Student: How does a nanobody grip a largely helical surface where greasy side chains sit among acids and bases? The target is competence protein ComFB from Eubacteriales, possibly just one domain of it.

Target sequence: MSIKVKNVVEDIVMEVFNEVHPDLDCCTCEQCCSDIVAYALNQMRPKYVSTEKGALFSKTTAAFDSSYKMEVIKVIAEGARVVKENPRH

Starting nanobody: QVQLVESGGGLVQAGGSLRLSCAASGRSVSDYDVGWFRQAPGKEREFVAAIFARYNLTYYADSVKGRFTISRDNAKNTVYLQMNSLKPEDTAVYYCAAVDARRIPTGFGEMQYWGQGTQVTVSS

Structure prediction before any mutation:
């Protein structure tokens, strides 16, 4: 028996991060980028799905709500600020 | 609470420019993340651009990137959308909307306040 679940918000946050991170005022190293994404994910409600079709529908619906992207960008930008003020390196 | 009024719409030829205004009253626009949205007849409302109060950050939909510029003038309590190189596909009612910059994300992307909209028509 193989149980497969996926939090589709991870994919959404990663996609938006890649779009906006060139415009963020923060360190671009892998650790800082990972810390920003982790911060953003911890501010978001997870959305778990158990099938590839469910993941596609959930990602498509959530990512294309007209203002959902604004919330995602907001938590990423807040994460960038937090990481800049508390660097691990 | 804040009240938002859009203005600056109209009829323009393709390739032309318009500047939309979103005048805020009741509260300072600097306390809000502000977005522009548009809705063409028979289509769902779509995101156009946003300006974020706390981060000197702007964000644009791919369809308008490089052509539209969002900006804020705190002295006039107004957010602008400069629209250049307009195409007939840009024809829509344009709305501004705001959410308190300190609001904790809900995961549903709700905007708190909406304007009434201004019509933009781009003729070919």
């Amino acid at each position: 028996m193989s149980i497969k679940v996926k939090n589709v918000v991870e994919d959404i946050v990663m996609e938006v991060f890649n779009e906006v991170h060139p415009d963020l005022d923060c360190c671009t190293c892998e650790q800082c980028c990972s810390d920003i994404v982790a911060y953003a994910l911890n501010q978001m409600r997870p959305k778990y799905v158990s099938t590839e079709k469910g993941a596609l529908f959930s990602k498509t619906t959530a990512a294309f709500d007209s203002s959902y992207k604004m919330e995602v960008i907001k938590v990423i930008a807040e994460g960038a600020r937090v990481v800049k003020e508390n660097p691990r390196h | 609470q804040v009240q938002l009024v859009e203005s600056g719409g109209g009829l323009v030829q393709a390739g032309g420019s318009l500047r939309l205004s979103c005048a805020a009253s009741g509260r300072s626009v600097s306390d809000y993340d502000v977005g522009w949205f548009r809705q063409a007849p028979g289509k769902e409302r779509e995101f156009v651009a946003a300006i974020f109060a706390r981060y000197n950050l702007t964000y644009y939909a791919d369809s308008v990137k490089g052509r539209f510029t969002i900006s804020r003038d705190n002295a006039k309590n107004t957010v602008y959308l400069q629209m250049n190189s307009l195409k007939p596909e840009d024809t829509a009612v344009y709305y501004c909307a705001a959410v308190d910059a300190r609001r904790i994300p809900t995961g549903f992307g709700e905007m708190q306040y909406w304007g009434q909209g201004t019509q933009v028509t781009v003729s070919s």

Tutor: It must cover the greasy patch while giving nearby charges partners or access to water. Initially, binder Phe47, Ala50, Phe52 and Met111 surround target Met70, binder Asp33 pairs with target Lys74, and CDR3 hydrogen-bonds to target Glu71. Numbering is sequential along each chain. All structures and binding outcomes here are computed predictions, not measurements.

Student: What happens with the binder replacements Arg102Gln + Gly109Asp, both in CDR3?

Tutor: Predicted affinity is higher, making this the running best. Arg102 only grazes target Lys74, and glutamine finds no steady partner. The backbone hydrogen bond at 109 moves from target Ser67 to Glu71, despite the like charges. Binder Thr106 lets go of Glu71, while binder Asp33, Phe52 and Arg103 gain contacts with Lys74. The loop may settle better, but neither replacement can be credited alone.

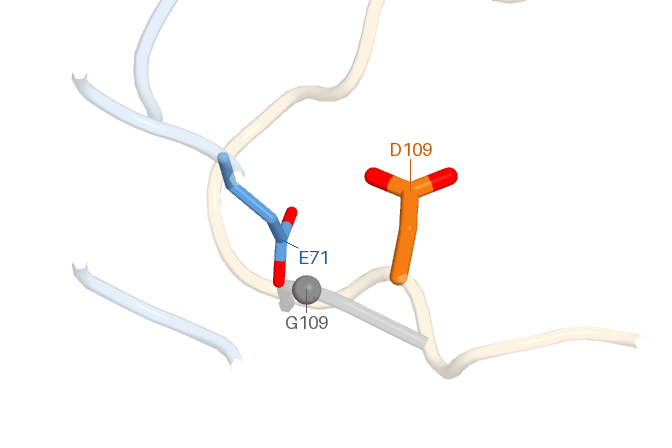
Gly109Asp beside target Glu71, with the old binder laid onto the new pose, the old side chain gray, the new orange and the target blue. Only one of the repeated predictions is pictured each time, with dashes for its possible hydrogen bonds; the description keeps to bonds found in a majority of the models.

Student: Building on that, Tyr59Phe + Thr106His?

Tutor: Predicted binding is far weaker, with no reliable pose. In CDR2, Tyr59 hydrogen-bonds to target Glu19 and Lys69 and rests against Val20 and Ile73; phenylalanine lacks its hydroxyl. Thr106 bonds backbone to backbone with target Arg45, an arrangement histidine might disturb.

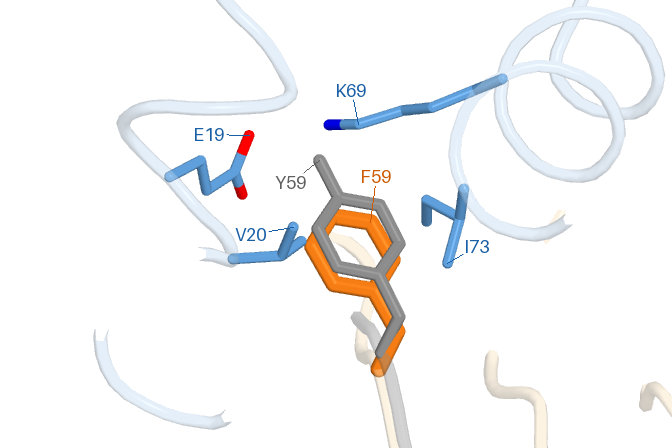
Tyr59Phe with target Glu19, Val20, Lys69 and Ile73.

Student: And Gly35Pro + Tyr55His?

Tutor: This candidate is far inferior by the score and cannot be placed with confidence. Gly35 in CDR1 just brushes target Met70, and proline may strain the backbone there. Histidine could shorten the reach of CDR2's Tyr55, which lies against target Ala77 and hydrogen-bonds to Glu78.

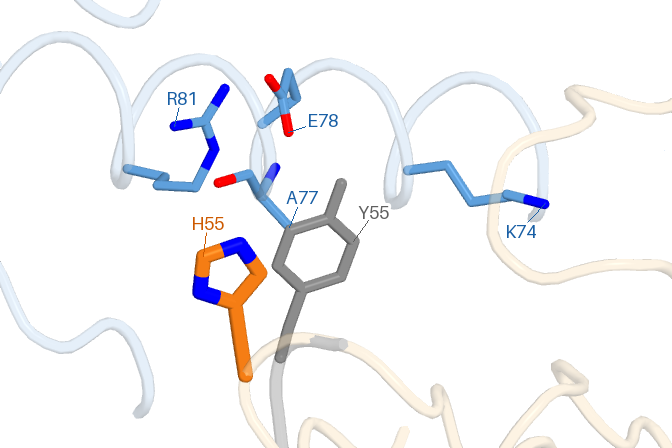
Tyr55His with target Lys74, Ala77, Glu78 and Arg81.

Student: What about Gly35Glu + Pro105Gly?

Tutor: Predicted affinity is lower. Glu35 still hardly reaches target Met70. Pro105 in CDR3 nestles against target Glu71, Lys74 and Val75 and bonds through its backbone to Gln43; glycine offers only a backbone bond to Glu71. Losing the ring plausibly costs both surface and stiffness.

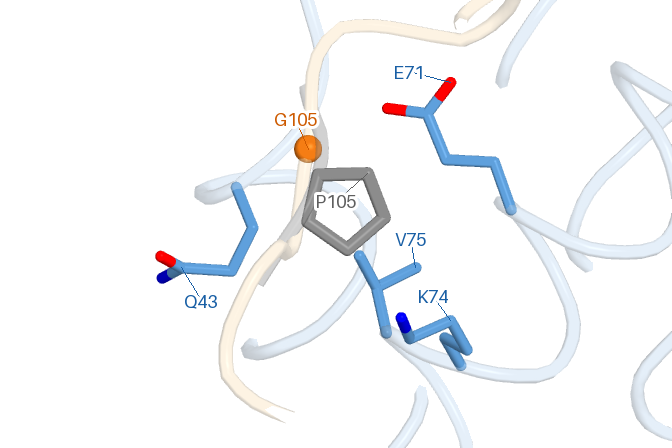
Pro105Gly with target Gln43, Glu71, Lys74 and Val75.

Student: How does Tyr59Glu + Phe108Leu fare?

Tutor: Predicted binding is much weaker, and no dependable pose emerges. Glutamate swaps the ring for a negative charge near target Glu19, which may repel it. In CDR3, leucine replaces a ring that leans on target Arg45.

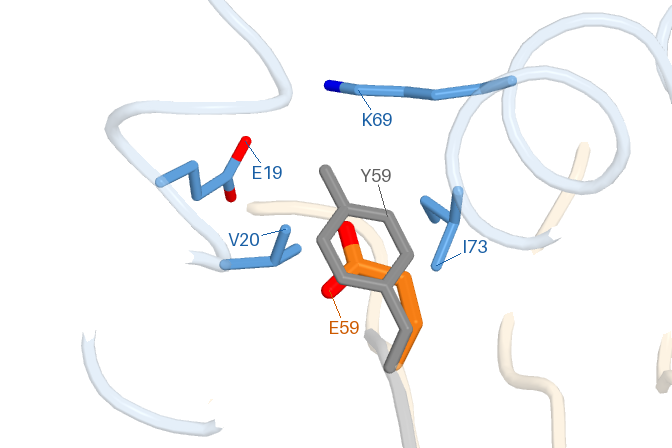
Tyr59Glu, laid onto the earlier pose, with target Glu19, Val20, Lys69 and Ile73.

Student: Phe52Glu + Gly107Asn?

Tutor: Predicted affinity is far lower, with the placement uncertain. Phe52 in CDR2 covers target Met70, Ile73 and Lys74, so glutamate would bring charge to a largely greasy surface. Gly107 bonds through its backbone to target Glu71, where a side chain may not fit.

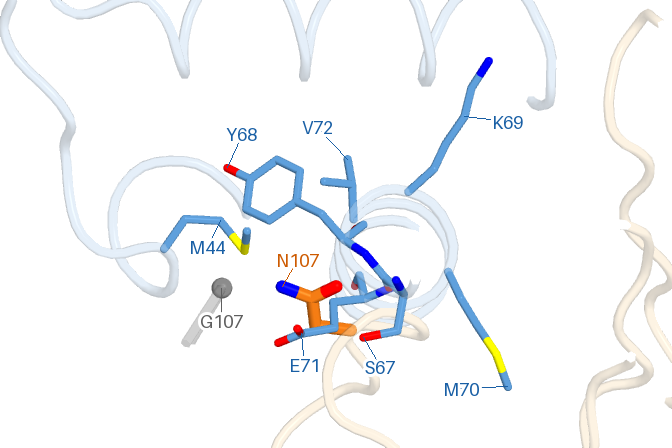
Gly107Asn, laid onto the earlier pose, with target Met44 and Ser67 through Val72.

Student: What does Ala50Pro + Val99Thr do?

Tutor: It is superior by the score and becomes the running best. Pro50 in CDR2 touches target Met70, as alanine does. Val99 in CDR3 skims target Lys74, while threonine has no lasting contact. Binder Arg45 now meets target Ser66 and binder Tyr55 meets target Lys74, although binder Tyr59 leaves target Glu19 and Val20. Proline may stiffen the surface facing Met70, but the contacts do not establish the cause.

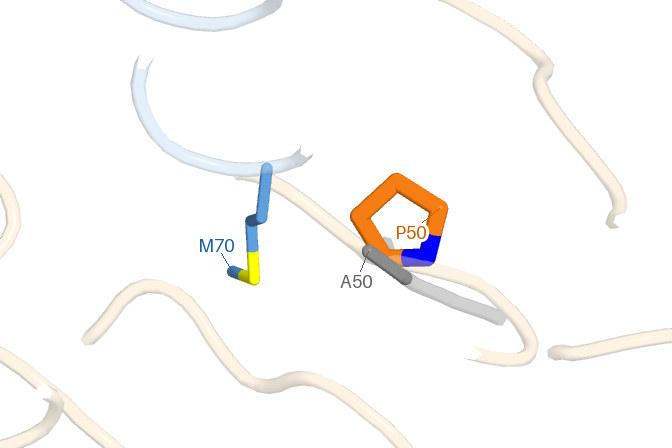
Ala50Pro with target Met70.

Student: From there, Pro50Ala + Ile104Thr?

Tutor: The candidate is markedly inferior by the score. Alanine still touches target Met70. Ile104 in CDR3 lies against target Gln43 and Glu78, with a backbone bond to Gln43, and threonine holds neither. Neighbouring backbone bonds to target Gln43 and Arg45 also vanish. Since earlier running bests carry Ala50, the smaller, polar Thr104 is the likelier cause.

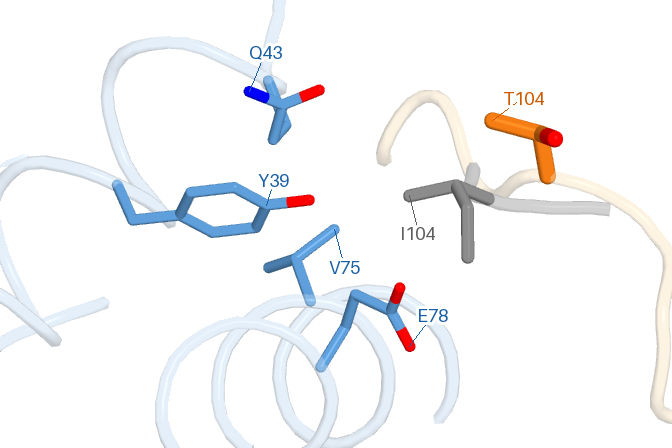
Ile104Thr with target Tyr39, Gln43, Val75 and Glu78.

Student: Arg103Lys + Asp109Gly?

Tutor: Predicted binding is weaker. Lysine keeps the charge but loses Arg103's backbone bond to target Lys74. Gly109 bonds to target Ser67 as well as Glu71 and removes a like-charge pairing. That apparent relief is not enough, perhaps because CDR3's shape matters more.

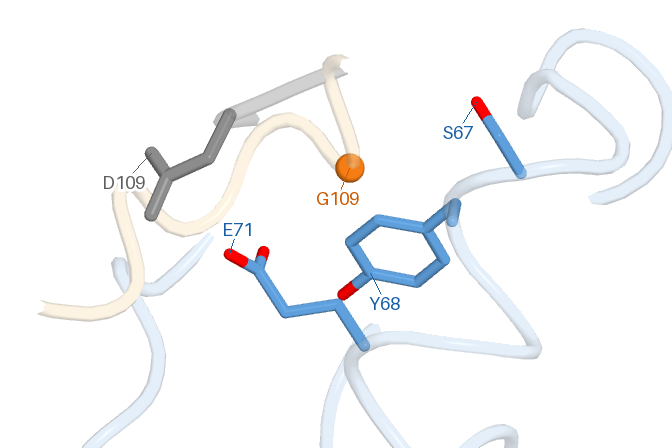
Asp109Gly with target Ser67, Tyr68 and Glu71, the old binder laid onto the new pose.

Student: What of Phe52Ala + Phe108Glu?

Tutor: Predicted affinity is much lower, without a trustworthy pose. Alanine probably leaves target Met70 and Ile73 poorly covered. Glutamate could in principle pair with target Arg45 in place of Phe108's ring contact, but nothing here shows that it does.

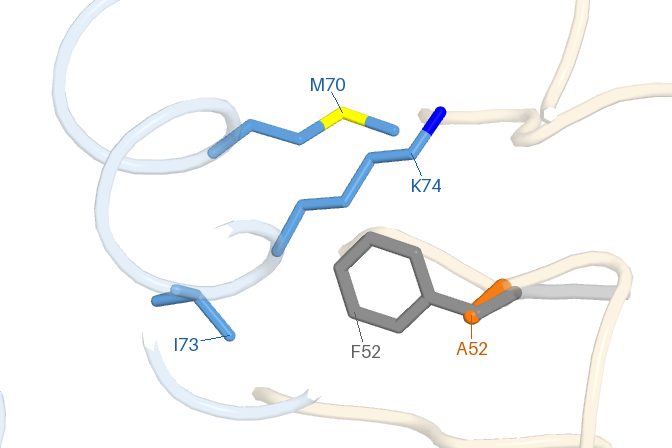
Phe52Ala, laid onto the earlier pose, with target Met70, Ile73 and Lys74.

Student: Tyr55Leu + Gly107Phe?

Tutor: Predicted binding is far weaker. Leu55 still touches target Lys74, Ala77 and Glu78 but cannot hydrogen-bond to Glu78. Phe107 trades the backbone bond to target Glu71 for contacts with Val9, Ile12, Lys47 and Tyr68. New greasy contact apparently fails to repay the lost bonds.

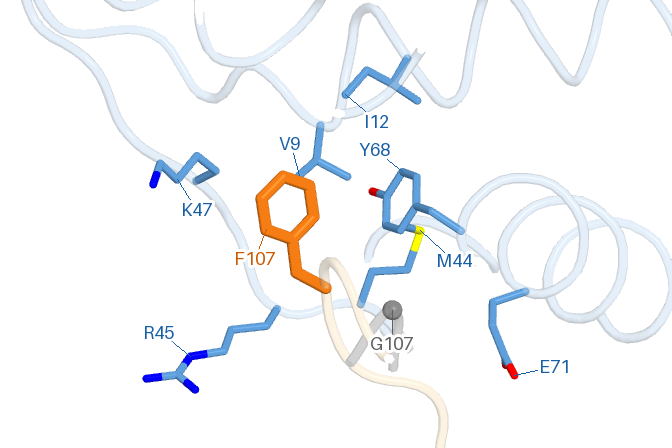
Gly107Phe with target Val9, Ile12, Met44, Arg45, Lys47, Tyr68 and Glu71.

Student: And Tyr55Phe + Tyr59His?

Tutor: This is inferior by the score. Phe55 loses the hydrogen bond to target Glu78 and touches Arg81 instead of Lys74. His59 leaves target Lys69 and Ile73 for Glu19 and Val20, bonding to Asp23. Rings remain at both positions, so tyrosine's hydroxyl may matter at one or both.

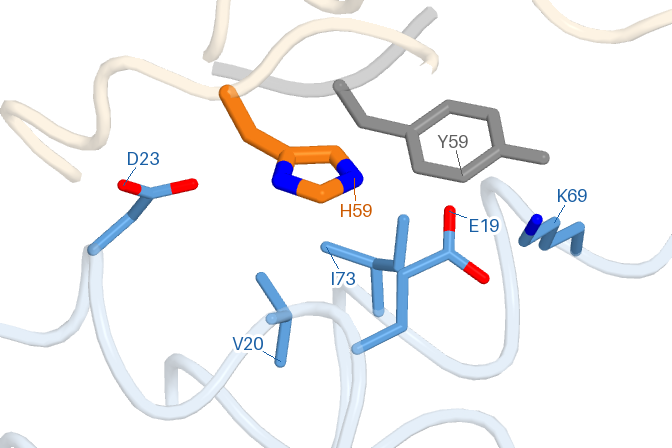
Tyr59His with target Glu19, Val20, Asp23, Lys69 and Ile73.

Student: How about Asp100Gly + Phe108Val?

Tutor: Predicted affinity is essentially unchanged, and the running best stays. Gly100 in CDR3 keeps the backbone bond to target Lys74, and Val108 still touches target Arg45, though backbone bonds to target Gln43 disappear. Neither original side chain seems indispensable.

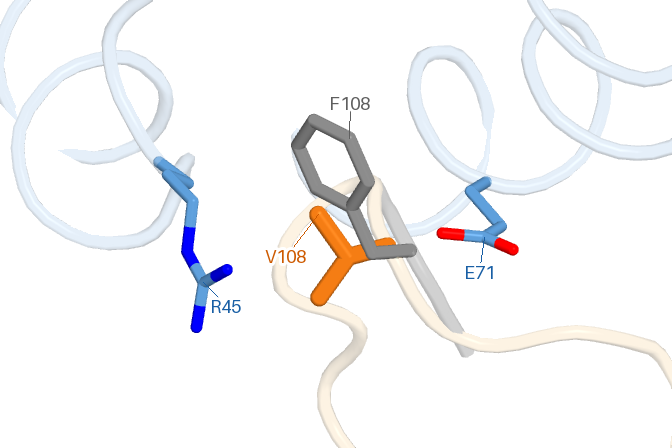
Phe108Val with target Arg45 and Glu71.

Student: Phe52Ile + Phe108Leu?

Tutor: By the score, it is greatly inferior. Leu108 maintains contact with target Arg45. Ile52 touches target Ile73 and Lys74 but misses Met70, and binder Ala101 loses its backbone bond to Lys74. Given the tolerance for Val108, suspicion falls on position 52, where greasiness alone seems insufficient.

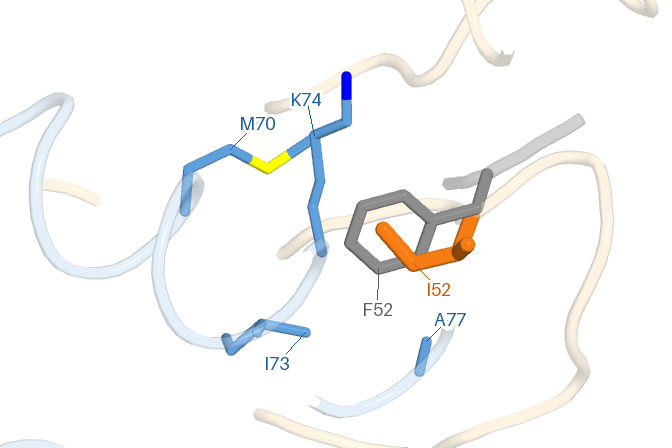
Phe52Ile with target Met70, Ile73, Lys74 and Ala77.

Student: What happens with Asp33Glu + Tyr59Val?

Tutor: Predicted affinity is far lower, and the pose is unresolved. Glutamate keeps the charge of CDR1's Asp33, but its extra length may misalign the salt bridge with target Lys74. Valine cannot reproduce Tyr59's side-chain hydrogen bond to target Lys69.

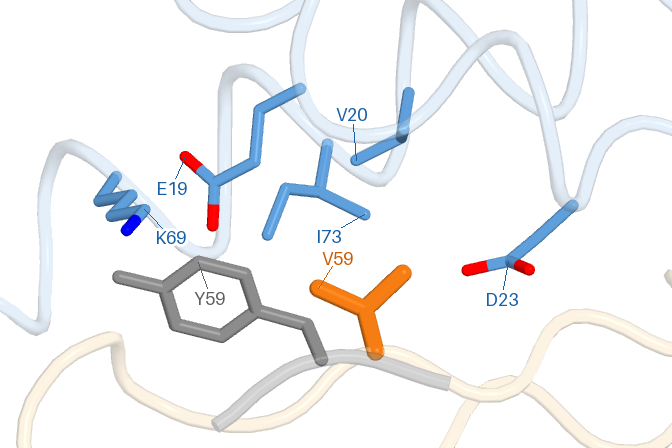
Tyr59Val with target Glu19, Val20, Asp23, Lys69 and Ile73.

Student: Tyr55Asn + Arg103Tyr?

Tutor: Predicted binding is much weaker, with no convincing placement. Asparagine is polar but probably too short to cover target Lys74, Ala77 and Glu78 as Tyr55 does. Tyrosine at 103 might disturb the backbone bond to Lys74.

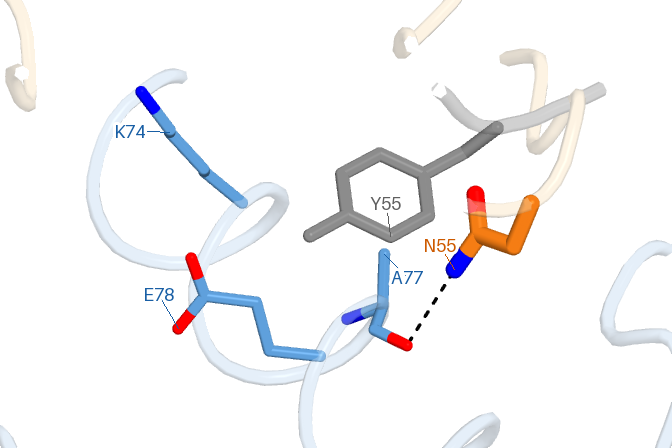
Tyr55Asn with target Lys74, Ala77 and Glu78.

Student: Asp100Tyr + Thr106Leu?

Tutor: The candidate is far inferior by the score and has no credible pose. The original residues bond through their backbones, Asp100 to target Lys74 and Thr106 to target Arg45. Larger side chains may distort CDR3, though the contacts cannot confirm that.

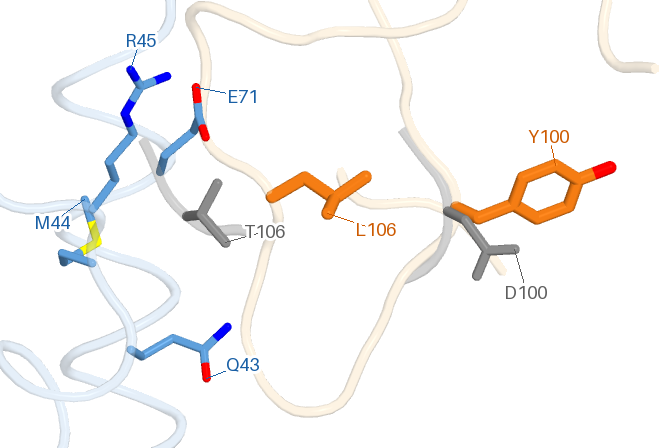
Thr106Leu and Asp100Tyr, laid onto the earlier pose, with target Gln43, Met44, Arg45 and Glu71.

Student: And Tyr59Pro + Pro105Ile?

Tutor: Predicted affinity is much lower. Pro59 touches target Val20 and Ile73 but gives up the bond to Lys69. Ile105 retains contact with target Glu71, Lys74 and Val75, yet both it and binder Ile104 lose their backbone bonds to target Gln43. Proline at 105 may shape the loop in a way that neither isoleucine nor glycine does.

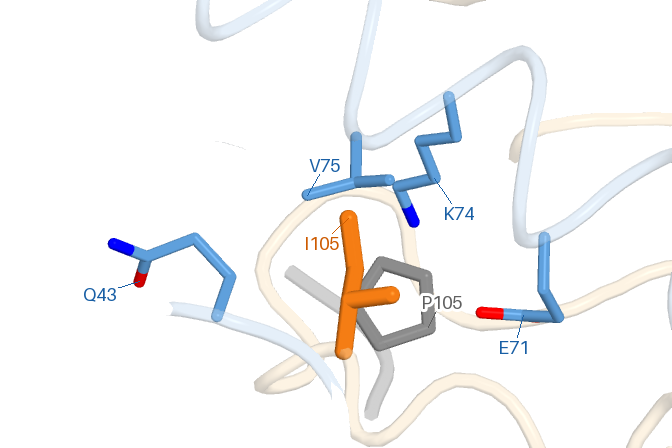
Pro105Ile with target Gln43, Glu71, Lys74 and Val75.

Student: Which design is best overall?

Tutor: The one carrying Ala50Pro + Val99Thr + Arg102Gln + Gly109Asp. Its predicted binding is far stronger than the starting nanobody's, with moderate confidence in the interface.

Final sequence: QVQLVESGGGLVQAGGSLRLSCAASGRSVSDYDVGWFRQAPGKEREFVAPIFARYNLTYYADSVKGRFTISRDNAKNTVYLQMNSLKPEDTAVYYCAATDAQRIPTGFDEMQYWGQGTQVTVSS

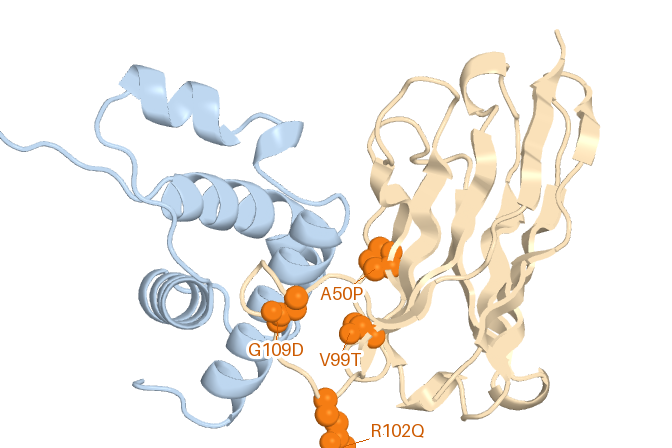
The whole final complex, with the target pale blue, the binder pale orange and side chains that differ from the start as orange spheres.

Student: So what does this target want from a binder?

Tutor: Replacements come in pairs, so individual preferences are inferences. The predictions favor nonpolar cover over target Met70 and Ile73, from binder Phe52 supported by Phe47, Pro50 and Met111. They favor tyrosines at binder 55 and 59, combining ring contact with hydrogen bonds to target Glu78 and Lys69, and a short acid at binder 33 facing target Lys74.

In CDR3, they favor hydrophobic Ile104, rigid Pro105, compact Thr106 and Gly107 with no side chain, in a loop whose backbone bonds to target Gln43, Arg45, Glu71 and Lys74. Binder positions 100 and 108 appear to accept smaller residues. The changes to avoid are shrinking or charging the ring at 52, giving up either tyrosine, and adding bulk at 106 or 107.